Antibody side chains at the surface of a DUF5615 protein

A helical glutamate stands out on the target, a DUF5615 domain-containing protein from Planctomycetaceae, because the starting antibody Fv gathers a stretch of its own backbone around it. Every effect on binding described here is a prediction, drawn from interfaces that are themselves computed rather than measured.

Target sequence: MKWLVDAQLPKRLSERLNELGQDSIHTLELPEANRTTDDQISQIADGQNRAVVSKDSDFLDSHLVTGSPKQFLWVKTGNLSNNALLTLFENKLIELESAFQQVDCVELTQADLILHQ

Starting Fv: VH: DVQLQESGPSLVKPSQTLSLTCSVTGDSVTRRSWSWIRKFPGNRLEYMGYVGREGGTGYNPSLKSRISITRDTSKNQYYLDLNSVTTEDTATYYCANSSLSYWGQGTLVTVSA VL: DIVLTQSPATLSVTPGNSVSLSCRASQSVDVDLHWYQQKSHESPRLLIKAADERMSGIPSRFSGSGSGTDFTLSINSVETEDFGMYFCQQDYTEISTFGGGTKLEIK

Here is the predicted structure of the unmutated complex.
Amino acid sequence: MKWLVDAQLPKRLSERLNELGQDSIHTLELPEANRTTDDQISQIADGQNRAVVSKDSDFLDSHLVTGSPKQFLWVKTGNLSNNALLTLFENKLIELESAFQQVDCVELTQADLILHQ
Amino acid sequence: DVQLQESGPSLVKPSQTLSLTCSVTGDSVTRRSWSWIRKFPGNRLEYMGYVGREGGTGYNPSLKSRISITRDTSKNQYYLDLNSVTTEDTATYYCANSSLSYWGQGTLVTVSA
Amino acid sequence: DIVLTQSPATLSVTPGNSVSLSCRASQSVDVDLHWYQQKSHESPRLLIKAADERMSGIPSRFSGSGSGTDFTLSINSVETEDFGMYFCQQDYTEISTFGGGTKLEIK
């Protein structure tokens, strides 16, 4: 899958997704880097067919109200170490790909994926 | 296999701009983030900064007013510009990918009047 | 800035003996600590990533351990080709930092 990882999540998450055969970019890699607005993130992601990955529920609100971002992974894991977060994504990656074949919004907790219709 | 090759002048005068090129083969410059690192006399390594897959940059705060890292996707190259150099900028300069698993051979740049 | 302090600065060893190199971070870097070897006139070579993940092609006598602030590179049965400089590097922060290095030399 193609991903766009928000600046509040570690850049190494994006790098690990790429090591696992995904196509991920991080907000720090965008031309405006850490000044990139949520609207710009959603626009870039939609234009490149990427799911936005973020802890910020504002993306969920925008998805529901405007339909952008088209695909959203809502990270609700709480305060994990970077290593624990990367391990969680690695362990759930196949399930995440399957979930986005069924729905456009997925919630990730430490234990579960919750598919939002 | 990814290969990296630094090129540029070996001697630069104080107050001038140090400009280096990294030529990337075996991968596209757009598929990774790319970094510049330098090693001073006395074996001290310093991470200088990076350019990301979509052109975003991050710079070492000690260099932020003087450093620029850019790329040219048509040439499959990325560049270091370091302005207003002094003799303290004498170092071996390396290009590398962002995970620092592939390194160029290094190029010694001496800053001297 | 996260400061990485490597010790000892120089380590003299007879080939066949085992050694441990220390890297201590001024703040936690989780497991985002990497080990490099640099021989004279060569570029740095990544040995161990993420504290304990040995890179492909690196001999099994090299191993890493630690998390947080205290990290160790171990070399079991040092060979003559192992002499040179060893650096730790953290990429927990956006702008990376390196340790001052340990020189491994023949006793």

Numbering runs sequentially along each chain, without an antibody numbering scheme, and binder residues are marked VH or VL. The glutamate is target E29, which hydrogen-bonds with VH S33 and the backbone of VH R53 to G56. VH R53 also forms a salt bridge with target D23, while VL reaches target E19, L28, N82 and N83.

(1) The first mutant combines VH S33L in CDR-H1 with VH G56L in CDR-H2. Both original residues hydrogen-bond to target E29, the glycine from backbone to backbone. The predicted effect on the binder's hold is a loosening. No reliable pose emerges, so crowding around E29 is only a conjecture, and neither leucine can be blamed alone.

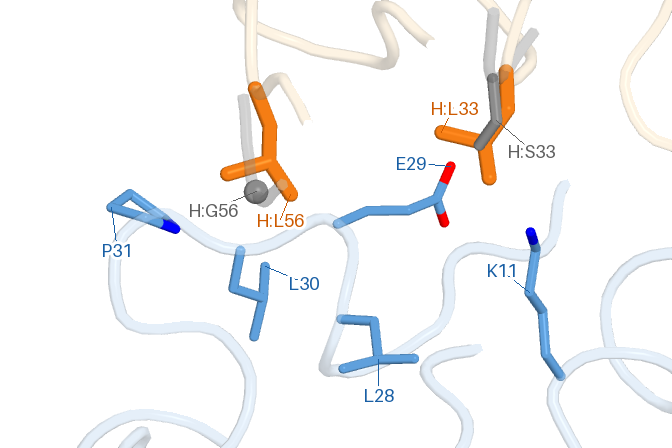
VH S33L and G56L are shown near target L28, E29 and L30, with old side chains in gray, new ones in orange and target residues in blue. Dashes in these pictures mark polar contacts in a single prediction; only those that persist from model to model count as bonds in the text.

(2) VH E54R reverses the charge of a CDR-H2 residue that rests against target I25 and L30 and shares a backbone hydrogen bond with E29. With the starting design as the baseline, it lowers predicted affinity. The complex cannot be modelled with confidence, leaving no contacts to explain the loss.

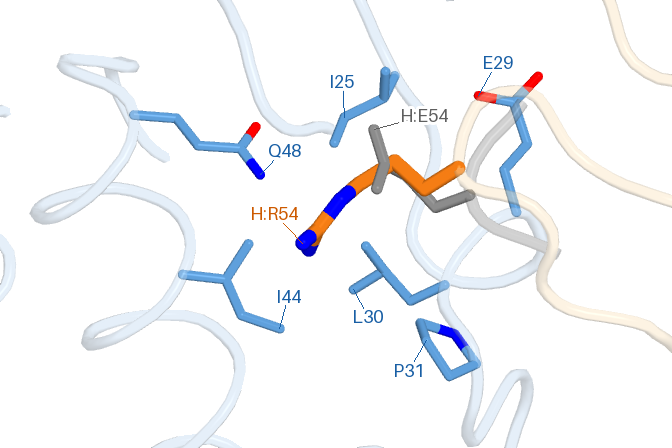
VH E54R is shown with target I25, E29, L30 and Q48.

(3) VL A50G and D52N alter CDR-L2, where neither original residue keeps a steady contact with the target. The mutant shows greatly improved predicted binding, and both substitutions enter the baseline. The VL G50 backbone now hydrogen-bonds to target N83, which VL N52 only grazes. Elsewhere, VL D30 gains a hydrogen bond to target N82, VL D32 packs against that same residue, and VL H34 meets target R12. Removing a methyl group, a charge or both may let VL settle closer.

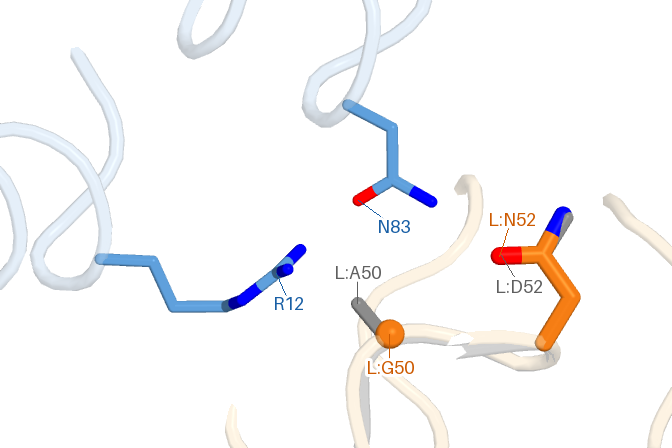
VL A50G and D52N are shown with target R12 and N83, the old binder being laid onto the new pose.

(4) VL D30G removes the side chain of a CDR-L1 residue that lies against target N82 and hydrogen-bonds to it, backbone included. Predicted binding after this substitution is sharply reduced, and the pose is uncertain. Lost contacts and a more flexible loop are both plausible causes.

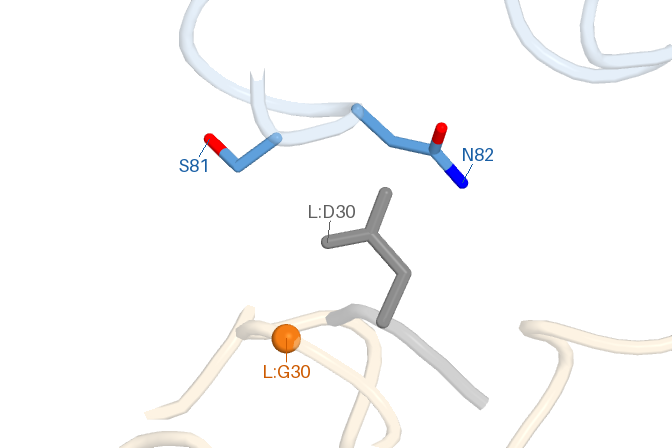
VL D30G is shown with target S81 and N82.

(5) VL E94Q exchanges an acid for its amide in CDR-L3. The glutamate touches target L28, hydrogen-bonds to N34 and bonds to K11 through its own backbone. As a result of the substitution, predicted affinity is gained, and VL Q94 is carried forward. The glutamine keeps the K11 and L28 contacts but loses the bond to N34, so the contacts do not explain the gain. A neutral amide may simply cost less to withdraw from water beside a leucine.

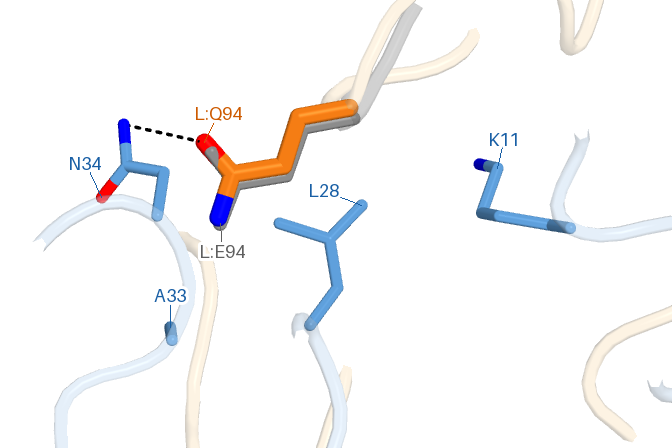
VL E94Q is shown with target K11, L28, A33 and N34.

(6) VL V31D puts a carboxylate in CDR-L1 where valine leans on target N82 and N83. The computed outcome, relative to the baseline, is a large gain, and the substitution is kept. The aspartate still packs against N83 and now hydrogen-bonds to target S81 and N83, including the latter's backbone. VL D91 gains a backbone bond to target K11, while VL D30 gives up a bond to N82. The likely advantage is that aspartate satisfies polar groups that valine could only cover.

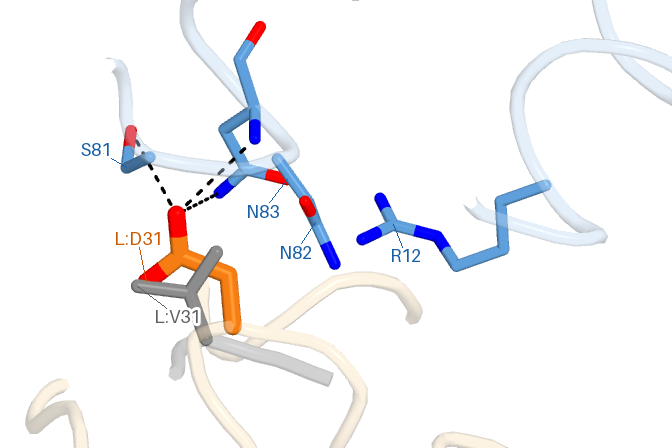
VL V31D is shown with target R12, S81, N82 and N83.

(7) VL D30N neutralizes an aspartate that now sits against target S81 and N82 and bonds to the N82 backbone. The modelled hold is neither appreciably tighter nor looser, and the baseline retains aspartate. Asparagine preserves both that bond and the packing against N82, suggesting that shape and hydrogen bonding matter more here than charge.

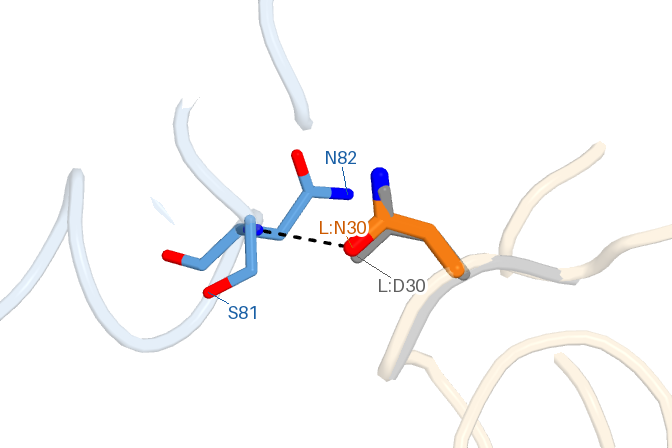
VL D30N is shown with target S81 and N82.

(8) VL G50D adds an acidic side chain to the glycine whose backbone bonds to target N83. Against the baseline, it lowers predicted affinity severely. The backbone bond survives, and the aspartate even forms salt bridges with target R12 and R16, but VL D91 loses its backbone bond to K11 and its packing against R12. The added side chain probably disturbs the neighbouring fit by more than the ion pairs repay.

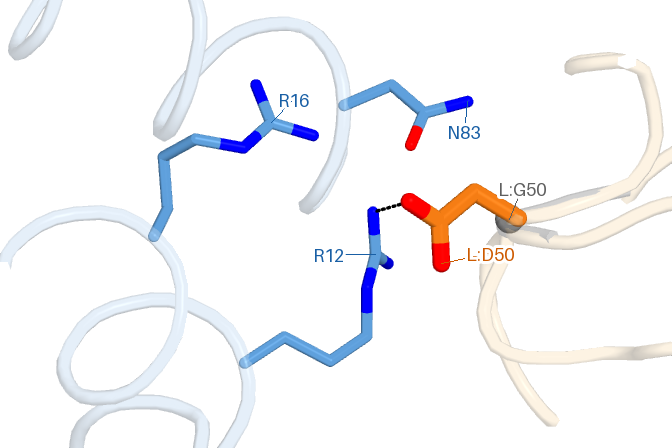
VL G50D is shown with target R12, R16 and N83.

(9) VH Y50G is paired with VL T93A. The CDR-H2 tyrosine lies against target L28 and hydrogen-bonds to its backbone, while the CDR-L3 threonine uses its own backbone to bond to target K11. This mutant shows greatly reduced binding in the prediction. Alanine keeps the K11 bond, whereas glycine has no lasting contact with the target. The missing tyrosine is therefore the likelier cause, although neither substitution is tested alone.

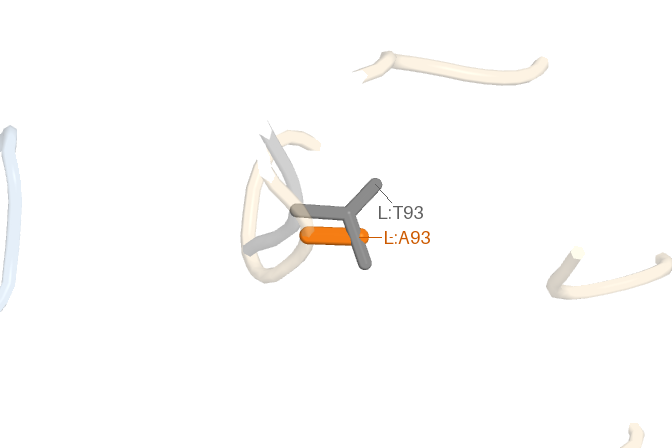
VL T93A is shown with no target residue close enough to be drawn.

(10) VL D30E lengthens by a methylene the side chain that contacts target S81 and N82 and bonds to the N82 backbone. Binding after this substitution is predicted to be reduced. Glutamate only brushes N82, and VL D32 no longer packs there. VL D31 gains a salt bridge to target R12 and contact with N82, but loses its bond to S81. The longer acid appears to fit poorly and to shift the loop.

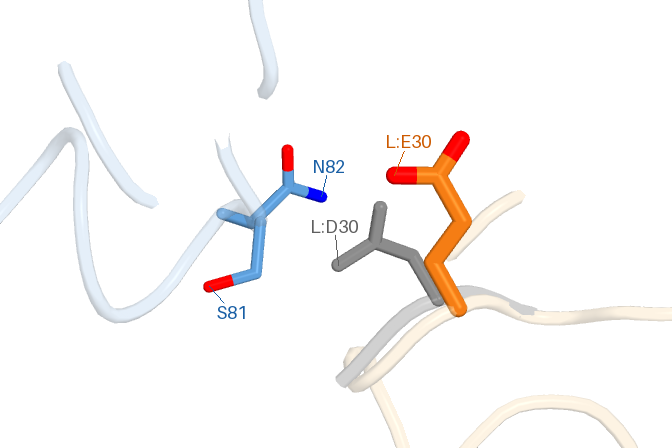
VL D30E is shown with target S81 and N82.

(11) VH E54T shortens a residue that, in the current baseline, touches target I25 and L30, pairs with the E29 backbone and hydrogen-bonds to Q48. As a result, computed affinity is lost. Threonine still meets L30 and bonds to the E29 backbone, but the I25 and Q48 contacts disappear, probably for lack of reach. Length alone seems insufficient, since arginine also fares worse than glutamate.

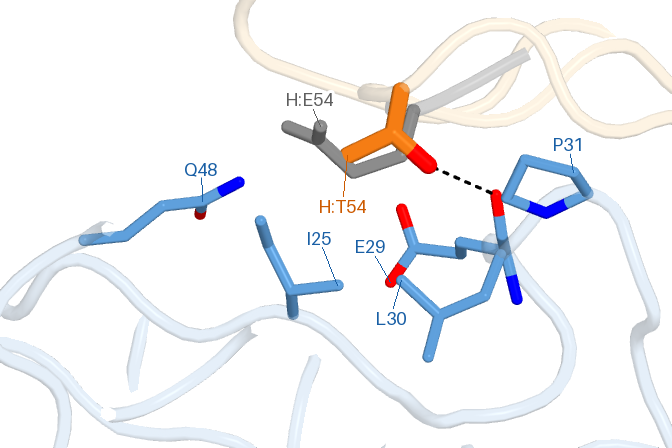
VH E54T is shown with target I25, E29, L30 and Q48.

(12) VL D30S and D32E change CDR-L1 together. VL D30 contacts target S81 and N82, while VL D32 packs against target R12 and N82, with a salt bridge to the former and a hydrogen bond to the latter. The predicted outcome against the baseline is a loss. Glutamate reproduces the contacts at position 32, but serine scarcely reaches N82. VL D31 picks up contact with N82, and VL D91 trades its K11 backbone bond and R12 packing for a salt bridge to target K11. Weaker contact at position 30 may be responsible, though the longer glutamate could contribute.

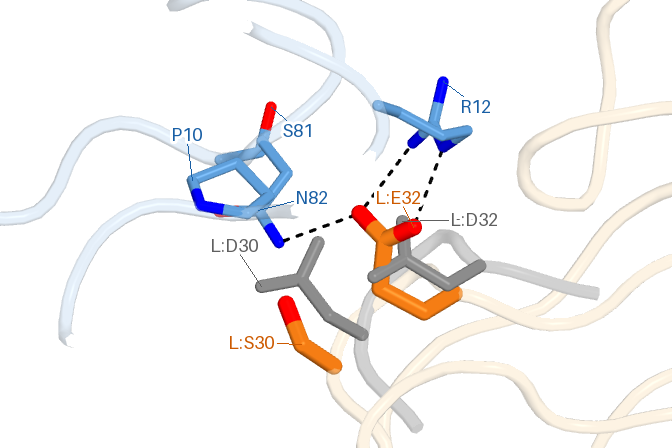
VL D30S and D32E are shown with target P10, R12, S81 and N82.

(13) VL D30Y places an aromatic ring where aspartate meets target S81 and bonds to the N82 backbone. The predicted hold is far looser. Tyrosine finds no stable contact, VL D32 stops packing against target R12, and the framework residue VL K49 loses its salt bridge to target E19. New contacts from VL D31 to R12 and N82 evidently do not compensate. The ring may be too bulky to fit without displacing VL.

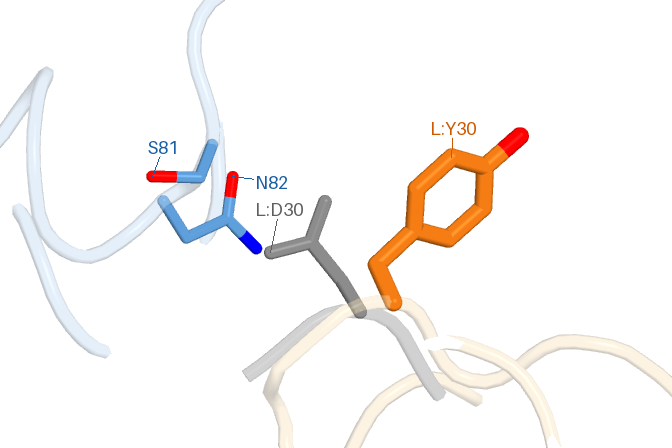
VL D30Y is shown with target S81 and N82.

(14) VL G50E introduces a longer acid at the glycine that bonds through its backbone to target N83. Relative to the baseline, it lowers predicted affinity steeply. Glutamate keeps that bond and forms a salt bridge with target R12, yet packing is lost between VL D32 and target N82 and between VL D91 and R12, as is the VL Q94 backbone bond to K11. As with aspartate, the bulk or added charge seems to unsettle the surrounding loops.

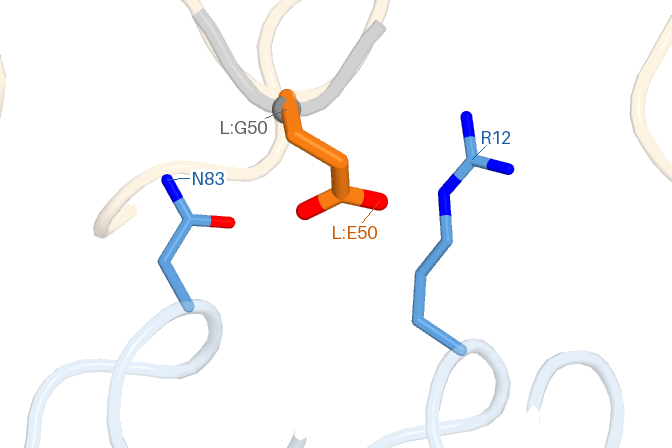
VL G50E is shown with target R12 and N83.

(15) VL N52L replaces an amide that only grazes target N83 with a hydrophobic side chain. The mutant shows essentially unchanged predicted binding, so asparagine stays. Leucine makes equally slight contact, which suggests a tolerant position at the rim of the interface.

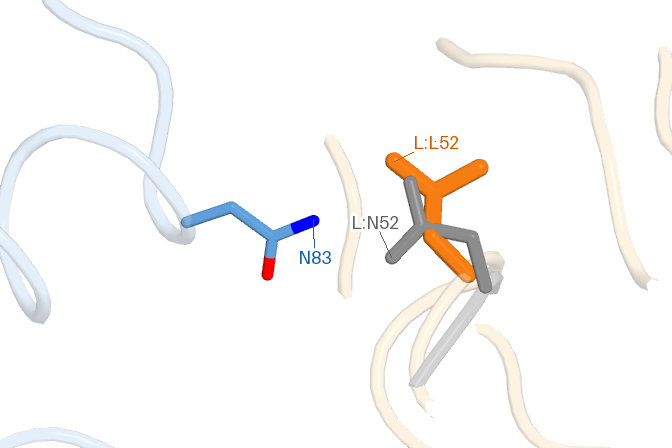
VL N52L is shown with target N83.

The best design overall is mutant 6, which carries VL A50G, D52N, E94Q and V31D with VH unchanged. It is predicted to bind far better than the starting Fv, and its interface is modelled with confidence.

Final Fv: VH: DVQLQESGPSLVKPSQTLSLTCSVTGDSVTRRSWSWIRKFPGNRLEYMGYVGREGGTGYNPSLKSRISITRDTSKNQYYLDLNSVTTEDTATYYCANSSLSYWGQGTLVTVSA VL: DIVLTQSPATLSVTPGNSVSLSCRASQSVDDDLHWYQQKSHESPRLLIKGANERMSGIPSRFSGSGSGTDFTLSINSVETEDFGMYFCQQDYTQISTFGGGTKLEIK

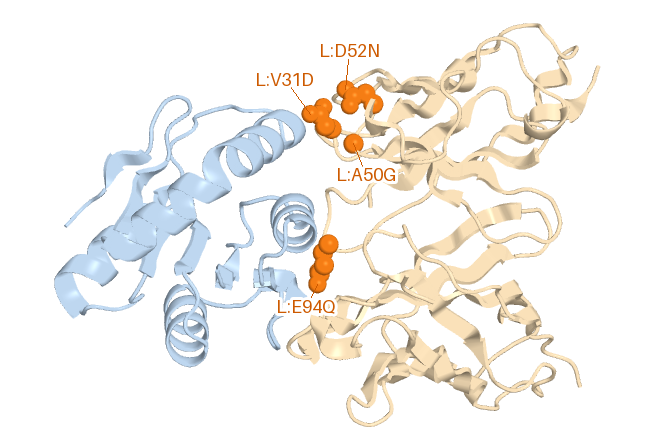
The whole final complex is shown with the target in pale blue, the binder in pale orange and the side chains that differ from the start as orange spheres.

Against target S81, N82 and N83, the predictions favor short polar side chains: aspartate at VL 31, and aspartate or asparagine at VL 30. Beside them, VL D32 links target N82 to R12. They favor glycine at VL 50, although its gain is never separated from the change at VL 52, where asparagine and leucine serve about equally. Near target L28, glutamine is preferred to glutamate at VL 94, and the ring of VH Y50 appears worth keeping, as does VH E54 against target I25, L30 and Q48. Backbone hydrogen bonds from CDR-H2 to target E29 and from CDR-L3 to K11 also support the modelled interface, along with untested salt bridges from VH R53, VL K49 and VL E53 to target D23, E19 and R16, respectively.

The predictions disfavor removing or enlarging the side chain at VL 30, arginine or threonine at VH 54, paired leucines at VH 33 and 56, and acids at VL 50, where new salt bridges come at the expense of neighbouring contacts.